Designing a minibinder for a flavin reductase family protein

The target is a flavin reductase family protein from Actinomycetota.

Target sequence: MGPEHPSGIHDEHPFVTPEVDRDPVRRLRGRLAAPVTVWTAGTVAARAGLTISSVLIAEGEPARVLGLMSDLTDLWETIQDTGSFVMHVLDRSQGWLSDRFAFRVPSPGGPYAGLEITESSFGPVLAAVGTRAYCRVVEARTVGHAQLVDAAIEDLELADLDPLVHFRGRYAGLSTAR

Starting binder: MTREEAEELVRELARRFKEALREFRKRDPKPAKEEQKEAVREFRALRKEFGGSEAFDRMTQLINRQQ

Co-folded model of the target and the binder:
């Protein structure tokens, strides 16, 4: 019997759905330790954002960001309309931010509530995250049950980073070899 | 319609979405995925008109979760 507790409650606790946890492909995906990013898109009146950990960079002219997302999400809907987004690479101290944009915790007023946001022509910018890519969608296509978004990087901001990592449902940081 | 009626409809859409999600996981993903897409479409129209409350926030979380 899995606990369902009322405090801050969703109808369904993620960890009481055992059939999903037993899918071998999802278990394989969990074993791929992953960076944690947040993609933001849209305008003040119609903005969306989503934590994305299935992400790759391809060098080139221009360089590309590749990422997977569900086509049910508000981020997907918004990117379809605007054709652009900002990718933020999270620091190890920012698991809380990742949880907001992964919709894993209640966020009254939405995941942006209380955050310092500036605007760009590519979408909302999270002031707390200094490593960013400003991206324009080149194409997207269905891959399995997800959309693979392929976007050109048109501008960058890089800051010192001790990256947040996701591994098998948990957040971690890197421990550097000496 | 009233806000209360919209909230009741959103709770029904959440149930339809969750039922479709269970069917997606068990046996026939393509029809279940189409049911999820329709529920999301109906929900977004309601959310655009009425905005947030607890029922809308719960459904927003449900459709945006990727795990």
């Amino acid at each position: 019997m899995g606990p369902e507790h009322p405090s801050g409650i969703h109808d369904e606790h993620p960890f009481v759905t055992p059939e999903v946890d037993r899918d071998p492909v999802r278990r394989l995906r969990g074993r791929l330790a992953a960076p944690v990013t947040v993609w933001t898109a849209g305008t003040v009146a119609a903005r969306a954002g989503l934590t994305i950990s299935s992400v790759l960079i391809a060098e080139g002219e221009p360089a590309r960001v590749l990422g997977l997302m569900s086509d049910l999400t508000d981020l997907w809907e918004t990117i379809q309309d605007t054709g652009s987004f900002v990718m933020h690479v999270l620091d190890r101290s920012q698991g809380w931010l990742s949880d907001r944009f992964a919709f894993r915790v209640p966020s009254p007023g939405g995941p942006y509530a209380g955050l310092e946001i500036t605007e760009s022509s590519f979408g909302p910018v999270l002031a707390a995250v200094g490593t960013r890519a400003y991206c324009r969608v080149v194409e997207a296509r269905t891959v399995g049950h997800a959309q693979l978004v392929d976007a050109a990087i048109e501008d960058l901001e890089l800051a010192d980073l001790d990256p947040l990592v996701h591994f098998r449902g948990r957040y971690a940081g890197l421990s550097t070899a000496r | 319609m009233t806000r209360e009626e919209a909230e009741e409809l959103v709770r029904e859409l959440a149930r339809r979405f969750k039922e479709a999600l269970r069917e997606f996981r068990k046996r026939d993903p393509k029809p279940a995925k189409e049911e999820q897409k329709e529920a999301v479409r109906e929900f977004r129209a309601l959310r655009k008109e009425f905005g947030g409350s607890e029922a809308f926030d719960r459904m927003t979380q449900l459709i945006n979760r990727q795990q």

All structures and outcomes here are computer predictions, with no experimental testing behind them.

Round 1. F24L and N64K together are expected to reduce affinity sharply. In the parent, binder F24 rests against target H145, while N64 hydrogen bonds to the side chain and backbone of target D74 and touches F103. The variant cannot be placed reliably, so neither mutation's role can be read from its contacts.

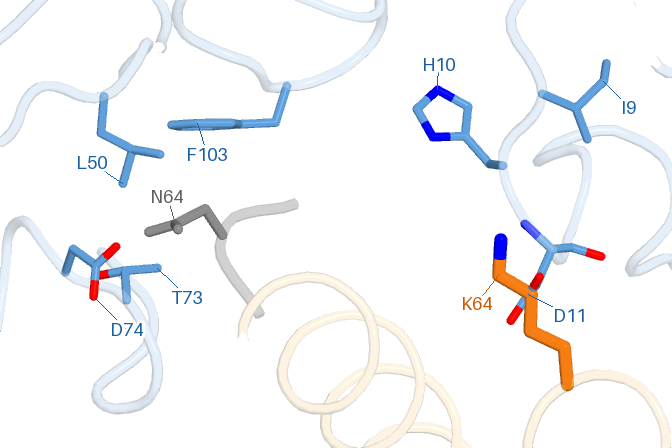
N64K overlaid on the parent's pose near target D74 and F103, with the old side chain gray, the new one orange and target residues blue. Only one of the repeated predictions is pictured each time, with dashes for its possible hydrogen bonds; the text counts only contacts that most of the models share.

Round 2. With K37L and Q67N, predicted affinity is essentially unchanged. Position 37, in helix 2, trades a salt bridge with target D71 for hydrophobic contact with L72. The terminal residue loses its backbone hydrogen bonds to target R26 and R29 and now only grazes them and R104. Gains and losses may cancel, and the parent stays.

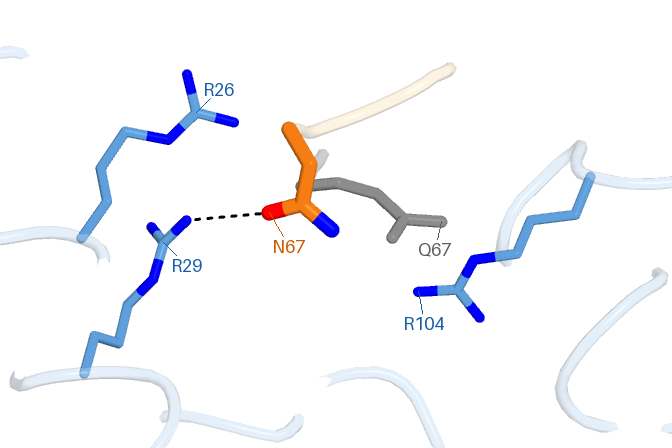
Q67N beside target R26, R29 and R104.

Round 3. The predicted effect of K18N, K33R and I63L is neutral. Binder position 18 exchanges a salt bridge with target D11 for hydrogen bonds to the backbone of P14 and V16. R33 keeps the bridge to target D71 and also reaches S70 and L72, while L63 settles against T73. These extra contacts bring no net benefit, and none of the mutations is kept.

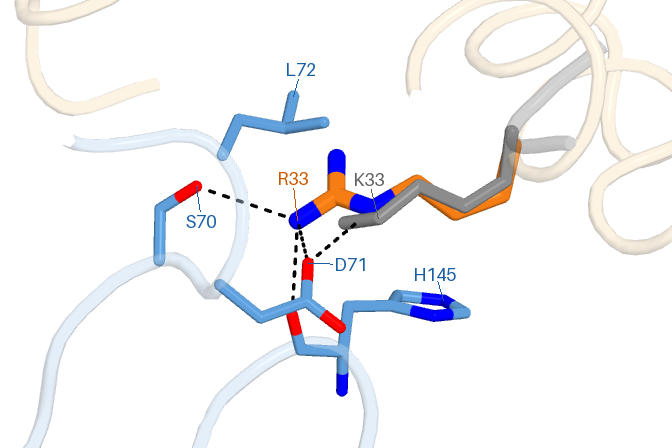
K33R with target S70, D71 and L72.

Round 4. F17T, F24D and Q61H are expected to reduce affinity. The helix 1 phenylalanines lay against target L72 and H145, and their smaller, polar replacements make no lasting contact. H61 stays on target F103 and bonds to its backbone, but loses the hydrogen bonds to H10 and V105. Lost aromatic packing is a plausible cause, though not an isolated one.

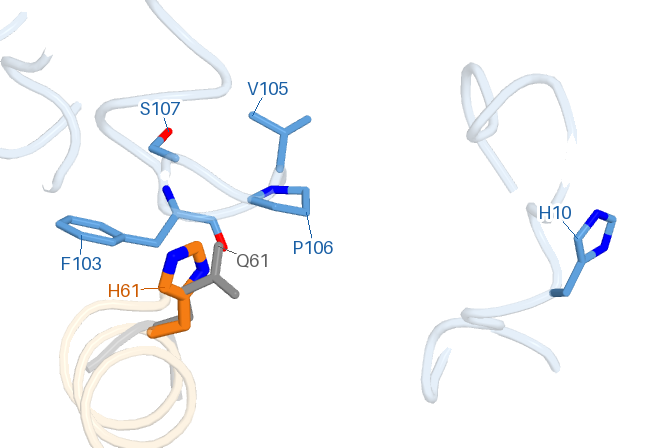
Q61H near target H10, F103 and V105.

Round 5. R25K with Q61A leaves predicted affinity about level, so the parent stands. K25 merely brushes target V20, where the arginine had no steady partner. In helix 3, A61 gives up the hydrogen bonds to target H10 and V105 but still sits against F103, suggesting that those bonds are dispensable.

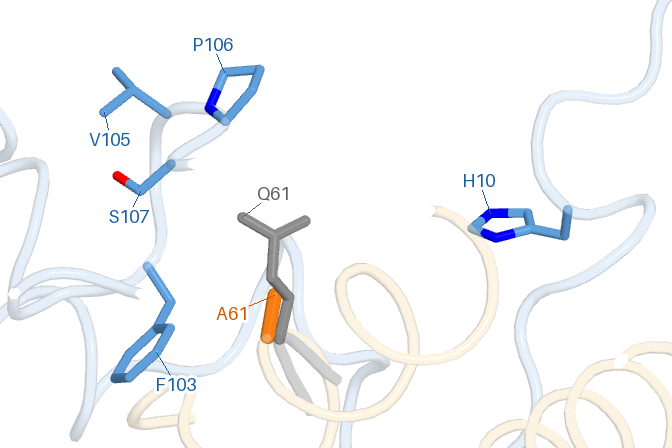
Q61A near target H10, F103 and V105.

Round 6. For R25K with Q36M, the predicted effect is positive, and this variant becomes the parent. Position 25 has no stable target contact before or after. Position 36 stays against target L72, where methionine's flexible, nonpolar chain should suit a leucine better than an amide does. Since R25K also appeared in the neutral round 5, Q36M is the likelier contributor.

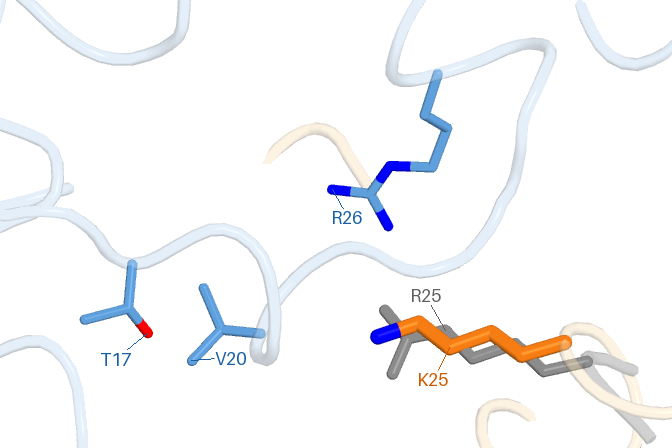
R25K with target T17, V20 and R26.

Round 7. P29T, V40W and N64W have a strongly negative predicted effect. Binder T29 loses the proline's contact with target H145. W40 spreads from target L72 onto T73 and D74, and W64 touches L50, L72, T73 and F103 but no longer bonds to D74. The binder shifts, and its R44 loses the hydrogen bonds to the backbone of target L72 and T73. The large rings may simply not fit the original arrangement.

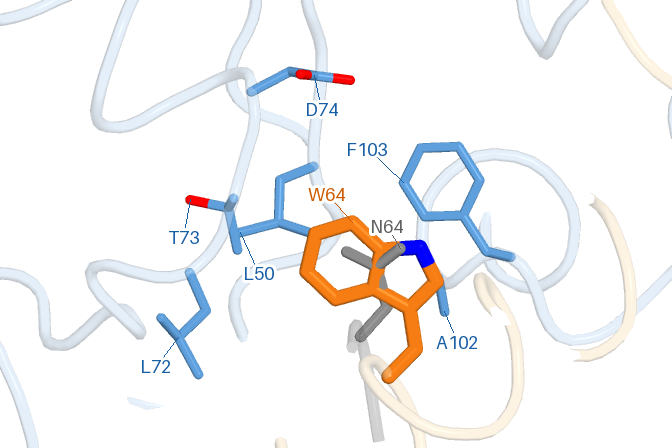
N64W near target L50, D74 and F103, with the old binder overlaid on the new pose.

Round 8. A large drop in affinity is expected from F24Q, R47Y and N64Y. Q24 still touches target H145, but Y47 loses the salt bridge to D74, and Y64 trades its hydrogen bonds to D74 for packing on L50 and T73. The binder moves again. Stripping polar partners from the target's aspartate is a likely source of the damage.

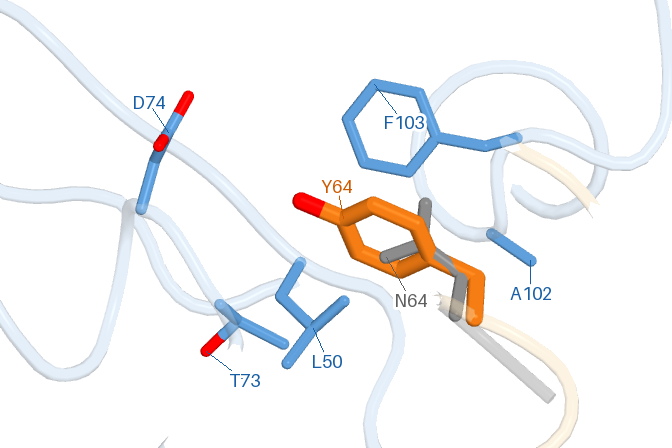
N64Y near target T73, D74 and F103, with the old binder overlaid on the new pose.

Round 9. The predicted effect of V40I, T60L and I63F is negative. I40 touches target L72 as valine did, and L60 remains at the fringe of D74 and F103. F63 now presses on target D74, a poor partner for a nonpolar ring, and binder R44 loses its hydrogen bond to the L72 backbone. Added bulk may disturb this polar patch.

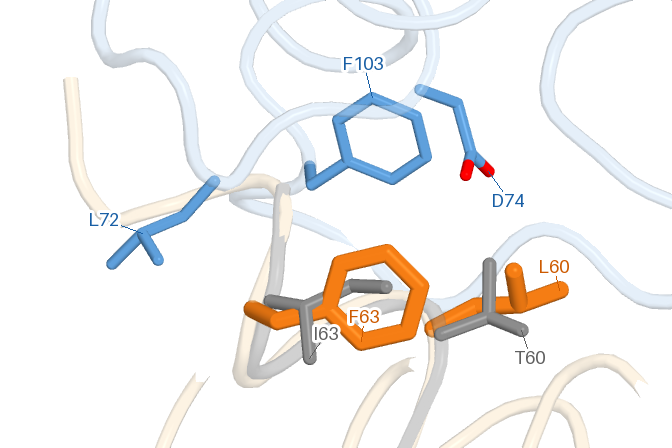
I63F and T60L around target L72, D74 and F103.

Round 10. F17A, F24M and R44H are expected to lower affinity. A17 no longer reaches target L72, and M24 leaves H145. In helix 2, R44 formed salt bridges with target D74 and E77 and hydrogen bonds to the backbone of L72 and T73. Histidine, shorter and mostly uncharged, keeps only a contact with E77. Any of these losses could contribute.

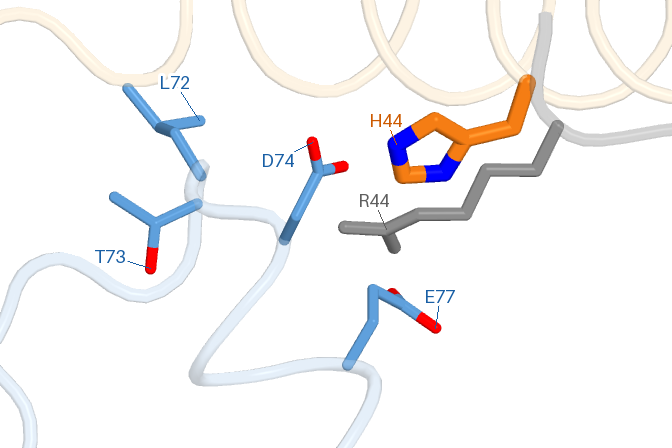
R44H with target L72, T73, D74 and E77.

Round 11. Combining F24Y, R47F and N64Q gives a strongly negative predicted effect. Y24 adds a hydrogen bond to target H145, and Q64 preserves the bonds to D74, but F47 cannot replace the arginine's salt bridge to D74. Binder P29 also leaves target H145, and K37 loses its bridge to D71. Keeping an amide at 64 is evidently not enough in this combination.

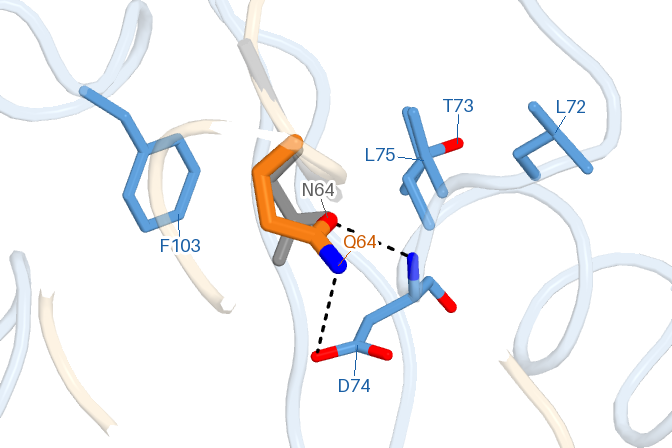
N64Q beside target T73, D74 and F103.

Round 12. R27N, K37L and R65Q are expected to enhance affinity, and all are carried forward. Position 27 stays off the interface, while L37 drops the bridge to target D71 and remains against L72. Binder R65 sat close to target R104, positive beside positive, whereas neutral Q65 lies on F103 and hydrogen bonds to its backbone. Relief of that repulsion is a reasonable explanation, though it is not tested alone.

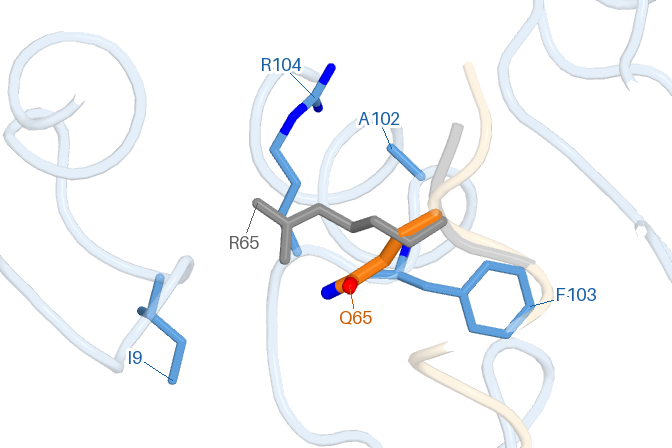
R65Q beside target F103 and R104.

Round 13. R44A with Q65H is expected to reduce affinity greatly. Alanine can make none of the arginine's bonds to target L72, T73, D74 and E77, and histidine replaces the glutamine that bonded to the F103 backbone. No reliable placement emerges for the variant. Together with round 10, this points to R44 as an anchor, although Q65H may share the blame.

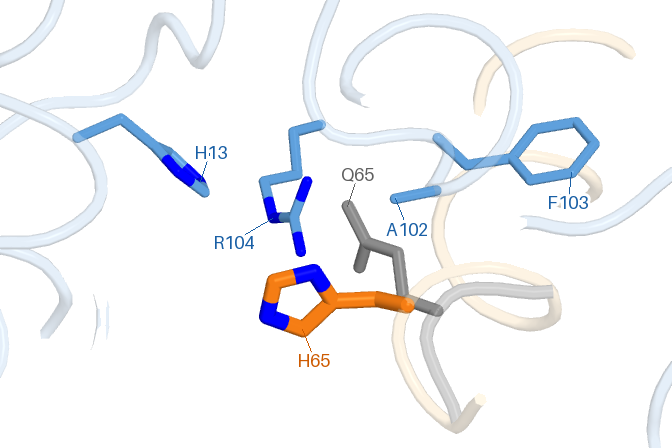
Q65H overlaid on the parent's pose near target F103 and R104.

Round 14. The predicted effect of D28G, Q61A and Q67N is positive, making this the new parent. G28 loses the aspartate's hydrogen bond to target H145. A61 keeps its packing on target F103 without the backbone hydrogen bonds, and N67 only skims R26 and R29. Binder N64 gains contact with target T73, but the contacts hardly explain the improvement. Q61A and Q67N each appeared in neutral rounds, so D28G or the changed background may matter.

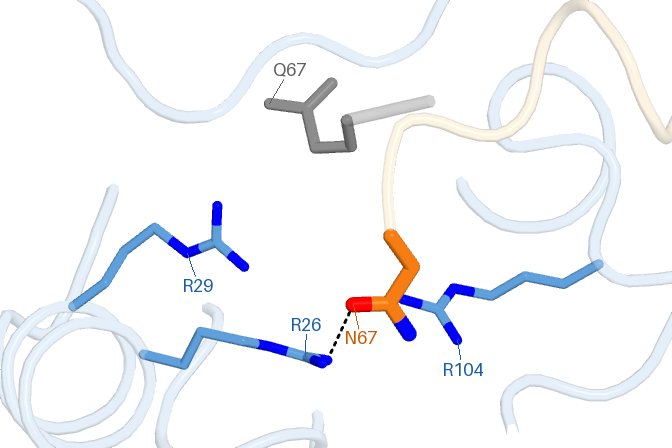
Q67N near target R26, R29 and R104, with the old binder overlaid on the new pose.

Round 15. Affinity is expected to fall steeply with M36A and N67E. A36 scarcely reaches target L72, which the methionine covered. E67 gains a salt bridge with target R29, but the binder shifts and its N64 leaves target T73. The new charge pair may pull the binder out of place, or may just fail to offset the lost packing.

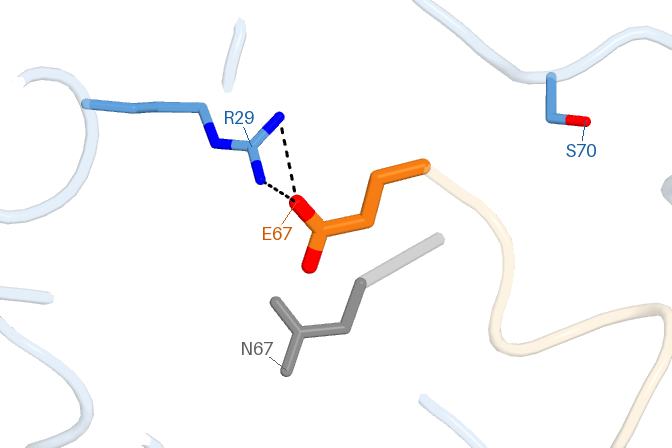
N67E near target R29 and S70, with the old binder overlaid on the new pose.

Round 16. K26P and N64L have a severely negative predicted effect, and no dependable pose is found. Leucine is close to asparagine in size, but its side chain cannot hydrogen bond to target D74. Binder K26 had no steady target contact, yet a proline there could distort helix 1, so either mutation might be responsible.

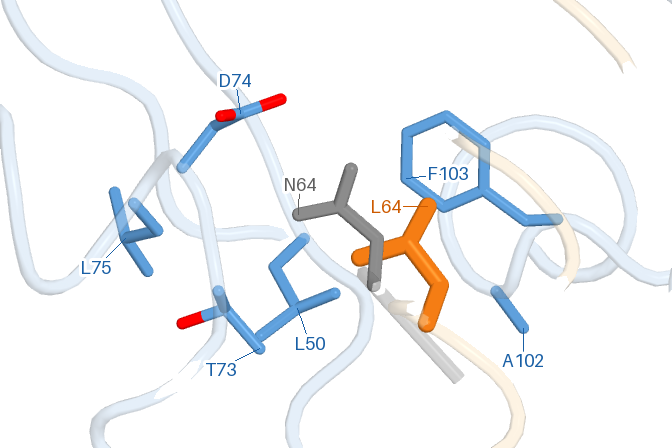
N64L overlaid on the parent's pose near target T73, D74 and F103.

Round 17. K33I, D57E and Q66F are expected to reduce affinity substantially. I33 loses both the salt bridge to target D71 and the contact with L72. E57 gains a hydrogen bond to the backbone of target G109, and F66 packs against F15 and L72 while its backbone bonds to S70. The binder shifts, so these gains may come at the expense of its original fit.

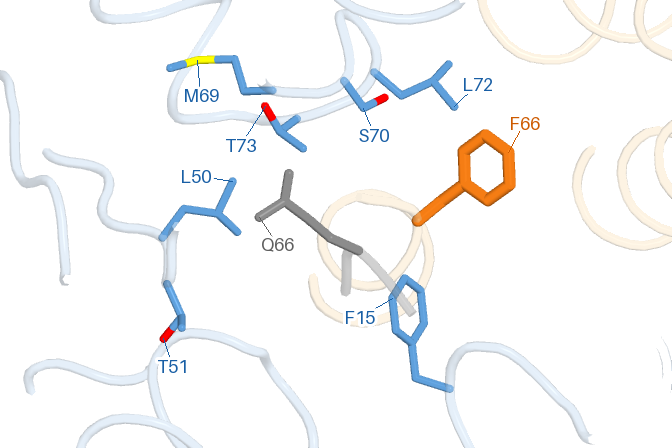
Q66F among target F15, S70 and L72.

The best design is the one from round 14, carrying R25K, R27N, D28G, Q36M, K37L, Q61A, R65Q and Q67N. Its interface is predicted with confidence, and its expected affinity is far above that of the starting binder.

Final binder: MTREEAEELVRELARRFKEALREFKKNGPKPAKEEMLEAVREFRALRKEFGGSEAFDRMTALINQQN

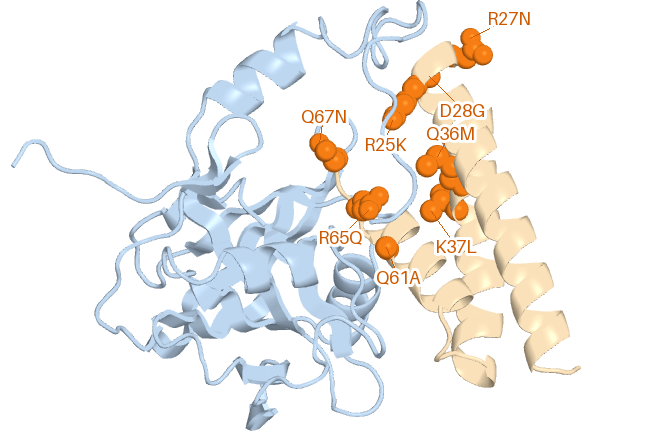
The final complex, with the target pale blue, the binder pale orange and side chains that differ from the start as orange spheres.

What does this target want? The predictions favor nonpolar cover for target L72, supplied by binder F17, M36 and L37, with positively charged K33 also pairing with D71. The neighboring acidic patch is best served by polar partners: binder R44 for target D74, E77 and the nearby backbone, R47 for D74, and a short amide, N64, bonding to D74. At target F103, a small A61 suffices alongside a neutral, hydrogen-bonding Q65, while binder F24 and P29 rest on target H145.

The predictions argue against replacing binder F17, F24, R44, R47 or N64, shrinking M36, crowding target D74 with bulky nonpolar groups, or placing a positive charge beside target R104. Every variant altering one of those binder residues fared worse, but always with other mutations present, so their individual importance remains an inference.